The target is a bacterial protein containing a DUF3788 domain, and the binder is an antibody Fv with a heavy and a light chain, each numbered sequentially. All structures and binding effects described here are computed, not measured.

Target sequence: MAEIMALSYFDDEGKKPSDNDLAEALGKTKPFWDEIIKHIAGHNEPITEEWHFGGKNWGWTMRVVRKKRRILYLTPCDGCYTTGIILGGRAMEVVRQTDFPPEIVEIINSSKKYAEGTAIRLEIRTKENLEATKKLADIKIAN

Starting design: VH: QVQLQQSGPELVRPGVSVKISCKGSGYSSTRFVFHWVKQSHAESLEWIGVISLYDRKTNYNQKFKDKATMTVDISSSTAYLELARLTSEDSAIYYCARSHSQTGVMKYWGQGTLVTVSS VL: DIVMTQTPKFLLVSAGDKVTITCKASQSIVNKLTWYQQKPGQSPKLLIYYSKYQHAGVPDRFTGSGYGTDFTFTISTVQAEDLAVYFCQQSNSYPYTFGGGTKVEIK

Co-folded model of the target and the binder:
Amino acid sequence: MAEIMALSYFDDEGKKPSDNDLAEALGKTKPFWDEIIKHIAGHNEPITEEWHFGGKNWGWTMRVVRKKRRILYLTPCDGCYTTGIILGGRAMEVVRQTDFPPEIVEIINSSKKYAEGTAIRLEIRTKENLEATKKLADIKIAN
Amino acid sequence: QVQLQQSGPELVRPGVSVKISCKGSGYSSTRFVFHWVKQSHAESLEWIGVISLYDRKTNYNQKFKDKATMTVDISSSTAYLELARLTSEDSAIYYCARSHSQTGVMKYWGQGTLVTVSS
Amino acid sequence: DIVMTQTPKFLLVSAGDKVTITCKASQSIVNKLTWYQQKPGQSPKLLIYYSKYQHAGVPDRFTGSGYGTDFTFTISTVQAEDLAVYFCQQSNSYPYTFGGGTKVEIK
């Protein structure tokens, strides 16, 4: 669990971040945050945005939940956000057969394996980062 | 929307001290850090120092160590700069700027506080 | 202290021209280089951070590059509203230090 968590921009337990708070923190990457949520919600399946406060040292993170499965863990950061995803063995077999940019392949290959799956964490700063995240989310949903 | 609102202009005599405030709006985080920057003229920006809301720790530019004192009020998300024993060399615009400690990038700037030390 | 040498100090250009400003650090600052725009009578505004990332709302014509000691800021097609002083700043080591600024004027 700690492997997919990043340090959140938002550390006030009494105040869940608003959409405006997210936009101020994420800057130019806010549209990517909105787009990944829309991507997962697309194809006629509603999602739940589940905010969680992971203590003072981790802060607020958001879980994208579809059909009671946690698909992604989104952590707001300063000028970007991170995406955490846990992939089981079947999903990882599909990942190994999927084309990703070289820097993303390196991140995937260096990700630690746990009993619940492989924990991948990506920092989202660019459209390329977002597109890789979409592929991973689709693989998780399908497997 | 994040705004840094600084206190108004100061016209003071030499030898006096002044205290400038900088109040942040929006989401409050103890990981915010406040920077102070002196602008003596259009092409001169000098970093005075930084203070962390989290633990009130400071790092001063050595040039300003004996001139400037930075403090914060965590509950109001307000930073303060006190300038001691003013001389004409201290006449300048003083800016506060805020970053999050994750990057230290000064994303938000106050409107500036003009300090004029009369001769 | 890390000295930031910014060149040129002054540019007089026509609208549509390409503007190039350089900053050289006296020692490596990795990618910890920020570019600011300061229009007359205004506070500095963040344009580019970590050498190449645009801040929110910054037009695409403003770009940055570089790593280590040599950094470049570019306005691809300068516009009348780009009249300002531009500053680089390193945040790799305390004290943070600024370049001497580049005043850009439009004919």
């Amino acid at each position: 669990m700690a492997e997919i968590m990043a340090l959140s921009y938002f550390d006030d337990e009494g105040k869940k971040p608003s959409d405006n708070d997210l936009a101020e923190a994420l800057g130019k990457t806010k549209p990517f945050w909105d787009e990944i949520i829309k991507h997962i919600a697309g194809h006629n399946e509603p999602i739940t945005e589940e905010w969680h406060f992971g203590g003072k040292n981790w802060g607020w993170t958001m879980r994208v939940v579809r059909k009671k499965r946690r698909i992604l863990y989104l952590t707001p950061c300063d000028g970007c956000y991170t995406t955490g995803i846990i992939l089981g063995g079947r999903a990882m077999e599909v990942v190994r057969q999927t084309d990703f940019p070289p820097e993303i392949v390196e991140i995937i290959n260096s990700s630690k394996k746990y009993a619940e799956g492989t924990a991948i964490r990506l920092e989202i700063r660019t459209k390329e980062n977002l597109e890789a995240t979409k592929k991973l989310a689709d693989i998780k949903i399908a497997n | 929307q994040v705004q840094l609102q600084q206190s108004g202009p100061e016209l003071v005599r030499p030898g006096v001290s002044v205290k400038i405030s900088c109040k942040g709006s929006g989401y409050s985080s103890t990981r915010f850090v406040f920077h102070w920057v002196k602008q003596s003229h259009a092409e001169s920006l000098e970093w005075i120092g930084v203070i962390s809301l989290y633990d009130r720790k400071t790092n001063y530019n050595q040039k300003f160590k004996d001139k400037a004192t930075m403090t914060v009020d965590i509950s109001s998300s307000t930073a303060y700069l006190e300038l001691a024993r003013l001389t004409s060399e201290d006449s300048a615009i003083y800016y506060c700027a805020r970053s999050h400690s994750q990057t230290g990038v000064m994303k938000y700037w106050g409107q500036g506080t003009l300090v004029t030390v009369s001769s | 202290d890390i000295v930031m040498t910014q060149t040129p100090k002054f540019l007089l250009v026509s609208a549509g021209d390409k503007v190039t400003i350089t900053c050289k650090a006296s020692q490596s600052i990795v990618n910890k280089l920020t570019w600011y725009q300061q229009k007359p009578g205004q506070s500095p505004k963040l344009l580019i951070y970590y050498s190449k990332y645009q801040h929110a709302g910054v037009p695409d014509r403003f770009t940055g590059s570089g790593y280590g000691t040599d950094f470049t800021f570019t306005i691809s097609t300068v516009q009348a509203e780009d009249l300002a002083v531009y500053f680089c700043q390193q945040s790799n080591s305390y004290p943070y230090t600024f370049g001497g600024g580049t005043k850009v004027e439009i004919k």

The site consists mostly of loops. In the starting design, heavy CDR-H1 lies along the target stretch from L7 to K15, with heavy S29, T30 and R31 converging on target D11. Heavy CDR-H3 reaches target Y9 and the acidic E24 and D78, while the light chain meets target G27, K28, G79 and R125. Each variant is compared with the reference, the best design so far, which is initially the starting design.

## Variant 1: heavy T103->V and K107->R

Both edits are in CDR-H3. Heavy T103 rests against target D78 and hydrogen-bonds to it, while heavy K107 forms a salt bridge with the same aspartate and hydrogen-bonds to the backbone of target E24 and A25. In terms of predicted binding, the pair makes the binder far inferior to the reference.

The variant cannot be placed reliably on the target. Valine keeps threonine's shape but lacks its hydroxyl, so a lost bond to target D78 is a plausible cause, although this variant alone cannot separate the edits.

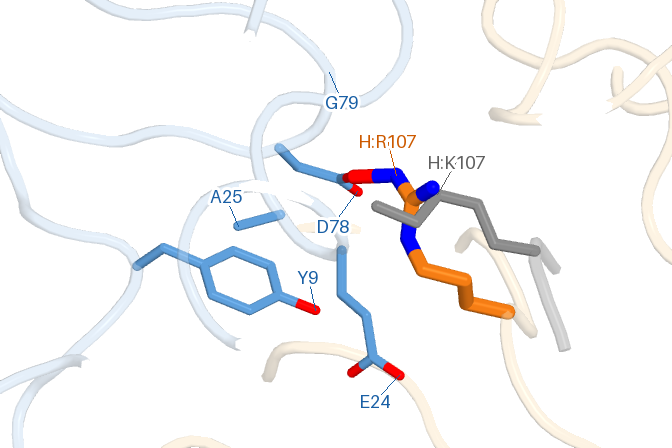
Heavy K107->R near target Y9, E24, A25, D78 and G79, with the old side chain in gray, the new one in orange and target residues in blue. Here and below, any dashes link polar atoms that lie close in one sampled model; some don't hold up in repeat predictions, and the text doesn't count them.

## Variant 2: heavy Y108->N and light Y53->L

Heavy Y108 in CDR-H3 hydrogen-bonds to the side chain and backbone of target E24, and light Y53 in CDR-L2 leans on target R125. Given these two edits, the variant is expected to fall far short of the reference in binding.

No dependable bound arrangement emerges. Asparagine may be too short to reach target E24, and leucine offers no flat ring to lie against an arginine. Either loss could be responsible.

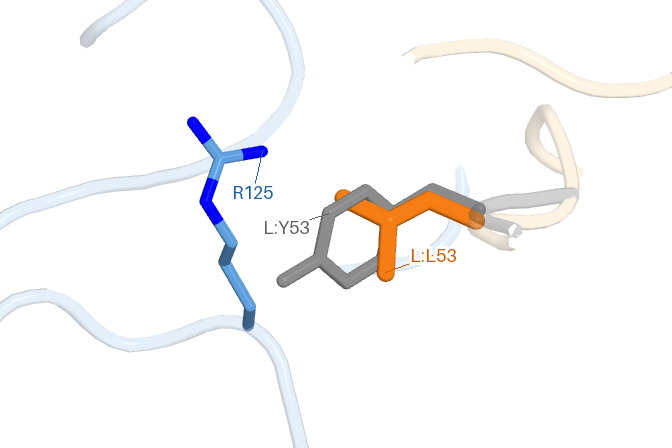
Light Y53->L beside target R125, with the variant superimposed on the reference pose.

## Variant 3: heavy Y27->N and light H55->D

Heavy Y27 in CDR-H1 nestles against target F10, D12, K15 and D21, and hydrogen-bonds to the target backbone at D12 and K15. Light H55 in CDR-L2 only grazes target K28. Modelling the two edits suggests much poorer binding.

The new contacts are too uncertain to describe. Removing the extensively packed tyrosine ring seems the likelier cause, but the added light-chain charge cannot be ruled out.

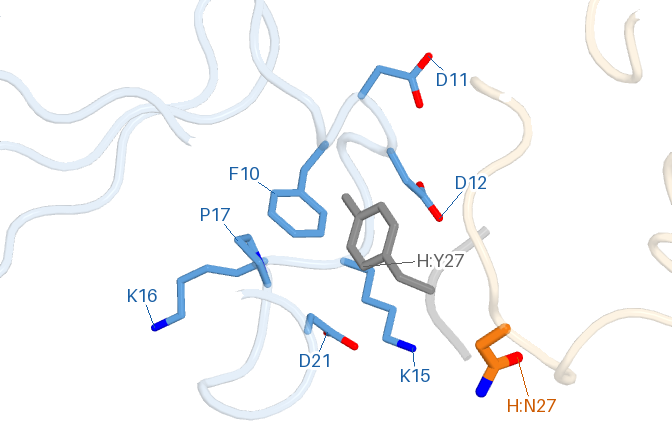
Heavy Y27->N, overlaid on the reference pose, among target residues including F10, D12, K15 and D21.

## Variant 4: heavy S29->E

Heavy S29 in CDR-H1 hydrogen-bonds to target D11. With glutamate here, the predicted interface is far worse than that of the reference.

The prediction settles on no convincing complex. A small hydrogen-bond donor has become a longer, negatively charged side chain next to an aspartate, which probably trades a bond for repulsion.

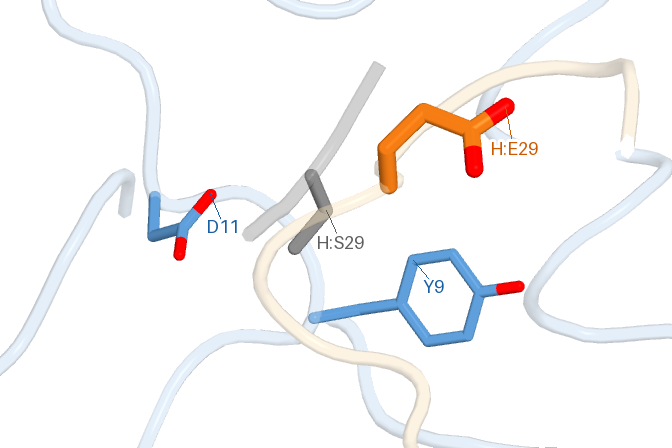
Heavy S29->E with target Y9 and D11.

## Variant 5: heavy F32->W and Y108->W

Heavy F32 in CDR-H1 sits against target Y9, and heavy Y108 hydrogen-bonds to target E24. The complex bearing both tryptophans is predicted to be much looser than the reference complex.

Its geometry is unreliable. The larger rings may not fit, and tryptophan also lacks tyrosine's hydroxyl, but neither position can be singled out. The starting design remains the reference.

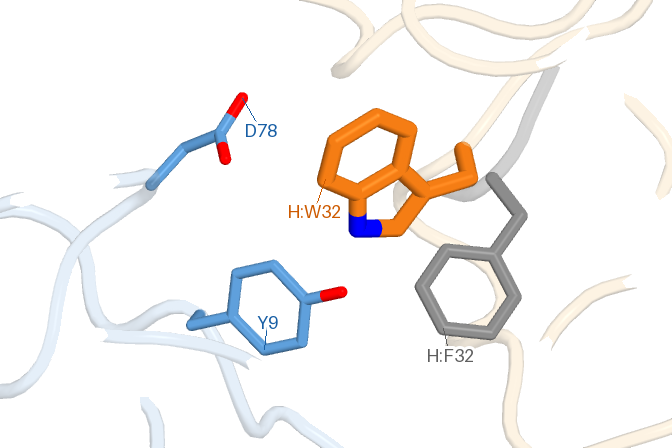
Heavy F32->W with target Y9 and D78.

## Variant 6: heavy V33->T

Heavy V33 belongs to CDR-H1 but has no consistent contact with the target. If the binder takes on threonine here, its engagement with the target is expected to be enhanced.

Heavy T33 makes no steady contact either, so the contacts do not explain the gain. A polar side chain of similar shape might influence how the loop sits. The edit is carried forward into the new reference.

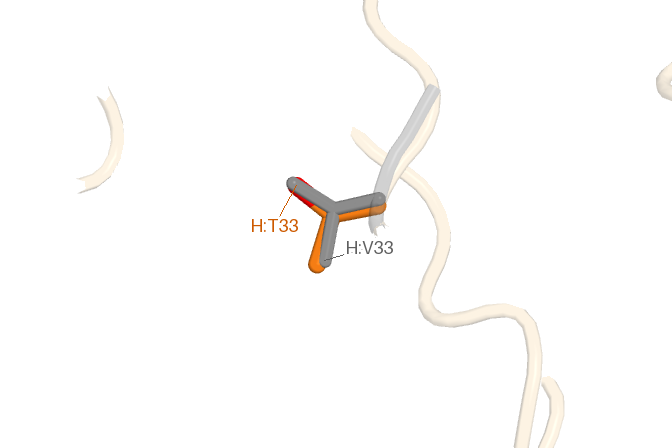
Heavy V33->T, with no target residue close enough to be drawn.

## Variant 7: heavy K107->R

In the current reference, heavy K107 forms a salt bridge with target D78. For binding the target, arginine is predicted to make the binder superior to the reference.

Heavy R107 keeps the salt bridge and also packs against target D78, probably because its broad guanidinium group offers more surface than lysine's amine. The gain comes even though heavy Y108 loses a hydrogen bond to target E24. This points to heavy T103->V as the likely problem in variant 1, although that variant also lacks heavy T33. The reference now carries heavy T33 and R107.

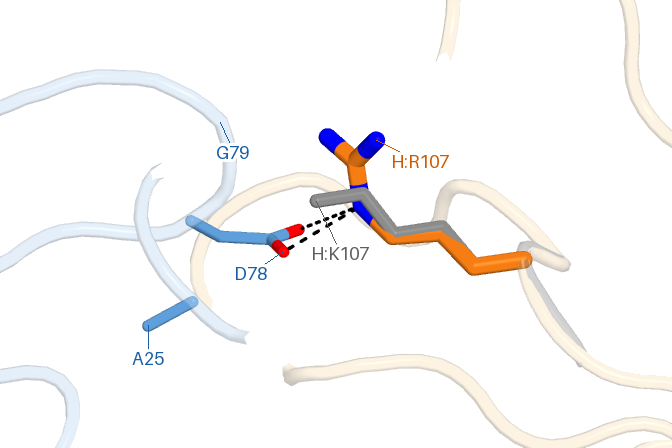
Heavy K107->R with target A25, D78 and G79.

## Variant 8: heavy R31->F

Heavy R31 in CDR-H1 links separate parts of the site: it touches target L7, forms a salt bridge with target D11 and hydrogen-bonds to the backbone of target K56. Given phenylalanine, the variant is expected to bind far less well than the reference.

No trustworthy placement is found. Phenylalanine could offer hydrophobic packing but has neither a charge nor a side-chain donor, so the loss of arginine's polar interactions probably accounts for the drop.

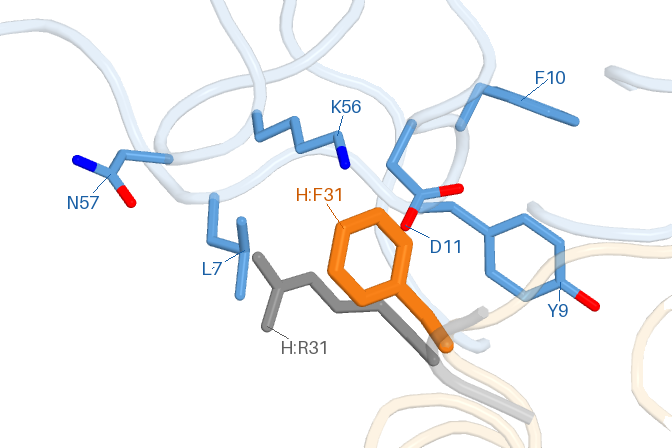
Heavy R31->F, superimposed on the reference pose, near target residues including L7, D11 and K56.

## Variant 9: heavy S29->D

Aspartate replaces heavy S29, a hydrogen-bond partner of target D11. Evaluating this edit computationally suggests much poorer binding.

The bound arrangement is again uncertain. Aspartate is shorter than glutamate yet also fares badly, so length alone is unlikely to explain variant 4. Both put a carboxylate where target D11 had a donor.

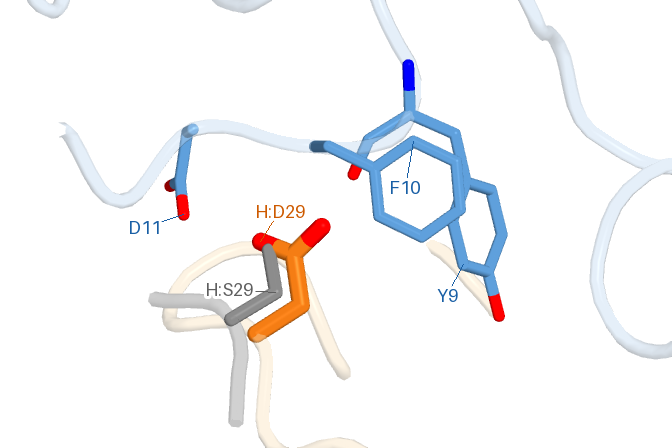
Heavy S29->D with target Y9, F10 and D11.

## Variant 10: heavy S28->I and S29->T

In CDR-H1, heavy S28 only brushes target D11 and D12, while heavy S29 hydrogen-bonds to target D11. The computed interface for this pair is better than that of the reference.

Heavy T29 retains the bond to target D11 and adds one to the backbone of target Y9. Nearby, heavy R31 gains a hydrogen bond to the backbone of target S8, while heavy I28 makes only glancing contact with target D12. The two beta-branched residues may steady the loop while preserving the hydroxyl at heavy position 29. Their contributions cannot be separated, and both join the reference.

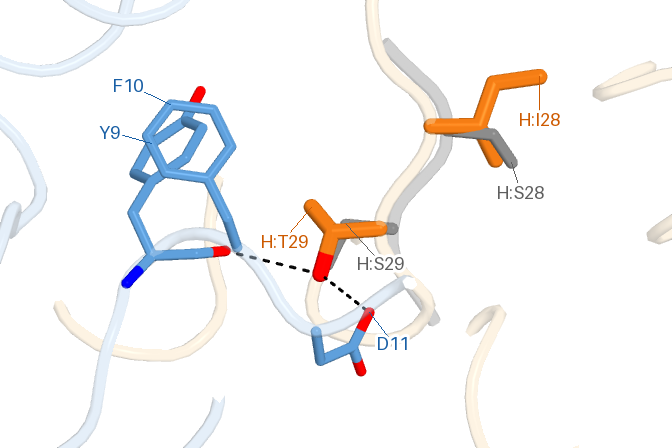
Heavy S29->T and S28->I with target Y9, F10 and D11.

## Variant 11: heavy T29->K

Heavy T29 hydrogen-bonds to target D11 and the backbone of target Y9. With lysine in its place, the modelled complex is far looser than with the reference.

Locally the lysine looks attractive: it keeps the backbone bond, forms a salt bridge with target D11 and lies along target Y9, F10 and D11. However, heavy Y27 loses its hydrogen bond to the target K15 backbone and its packing against target P17, and the backbone of heavy T30 loses its bond to target D11. Accommodating the long side chain probably shifts the loop, costing more than the complementary charge returns.

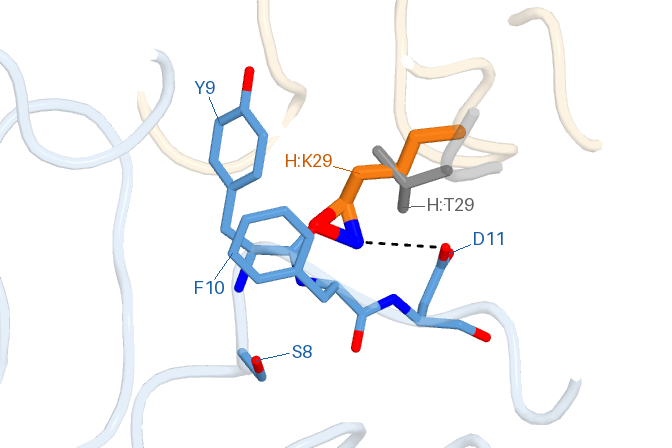
Heavy T29->K with target S8, Y9, F10 and D11.

## Variant 12: light S91->T

Light S91 in CDR-L3 makes no sustained contact with the target. If the binder takes on threonine here, its predicted engagement is roughly preserved.

Light T91 likewise finds no regular partner. Heavy R31 stops packing against target L7, apparently at little cost, which fits the idea that its polar interactions matter more. The edit is not kept.

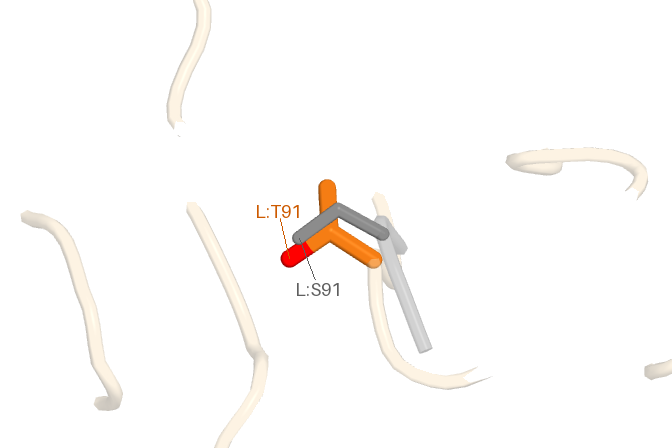
Light S91->T, with no target residue near enough to show.

## Variant 13: light V30->N

Light V30 in CDR-L1 has no stable partner on the target. In terms of modelled binding, asparagine leaves the binder about on par with the reference.

Light N30 gains no lasting contact, so the switch from hydrophobic to polar presumably matters little to the interface. The reference is unchanged.

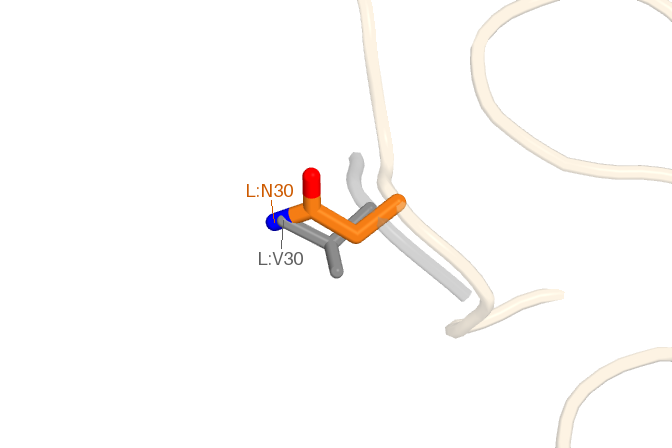
Light V30->N, with no target residue within drawing range.

## Variant 14: heavy Y108->R and light N31->D

Heavy Y108 by now only skims target E24, and light N31 in CDR-L1 has no persistent target contact. Given both edits, the variant is expected to roughly equal the reference in binding.

Heavy R108 forms a salt bridge with target E24, but heavy R98 loses its own bridge to that glutamate. One arginine seems simply to take over from the other. Light D31 picks up no steady contact, and neither edit is carried forward.

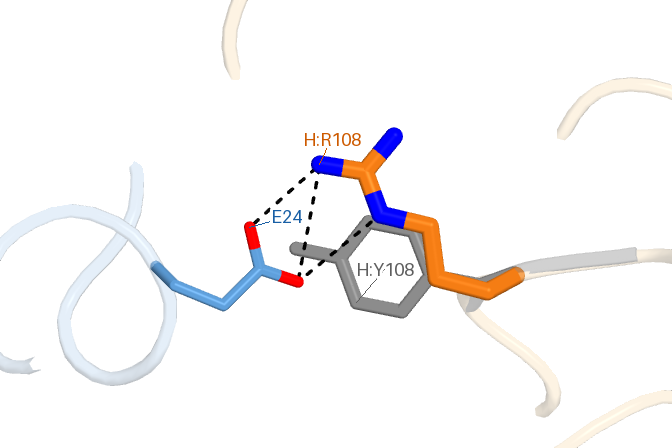
Heavy Y108->R with target E24.

## The best design and what the predictions favor

The best design is variant 10, which carries heavy S28->I, S29->T, V33->T and K107->R on top of the starting sequence. It is predicted to bind far better than the start, with moderate confidence in its interface.

Final design: VH: QVQLQQSGPELVRPGVSVKISCKGSGYITTRFTFHWVKQSHAESLEWIGVISLYDRKTNYNQKFKDKATMTVDISSSTAYLELARLTSEDSAIYYCARSHSQTGVMRYWGQGTLVTVSS VL: DIVMTQTPKFLLVSAGDKVTITCKASQSIVNKLTWYQQKPGQSPKLLIYYSKYQHAGVPDRFTGSGYGTDFTFTISTVQAEDLAVYFCQQSNSYPYTFGGGTKVEIK

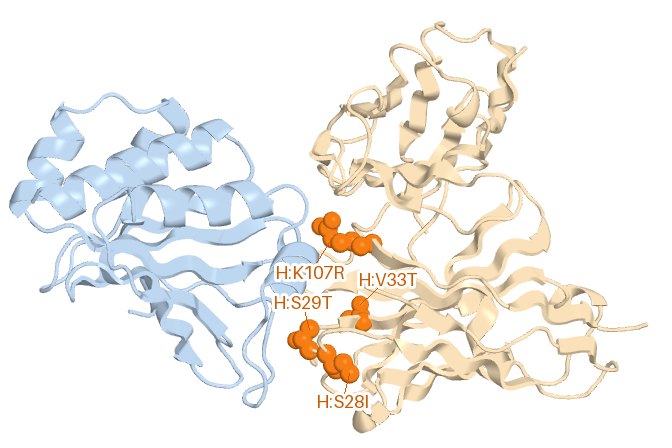
The whole final complex, with the target in pale blue, the binder in pale orange and side chains that differ from the start as orange spheres.

The predictions favor a binder that surrounds target D11 and D78 with well-fitted hydrogen-bond donors and positive charge. At target D11, that means a small hydroxyl side chain at heavy 29, best seen as T29 paired with I28, supported by heavy T30 and R31. At target D78, arginine is preferred to lysine at heavy 107, and the hydroxyl of heavy T103 is probably worth keeping. Threonine is also favored at heavy 33, despite having no steady target contact.

Aromatic packing comes from heavy Y27, heavy F32 and light Y53. These are safest retained, although each is changed only alongside another edit. Heavy H100 and Q102 and light Y49 and Q54 add hydrogen bonds but remain untested.

The predictions argue against acidic residues or lysine at heavy 29, phenylalanine at heavy 31, and paired tryptophans at heavy 32 and 108. They show no gain from the edits tried in light CDR-L1 and CDR-L3, or from new salt bridges that come at the expense of existing contacts.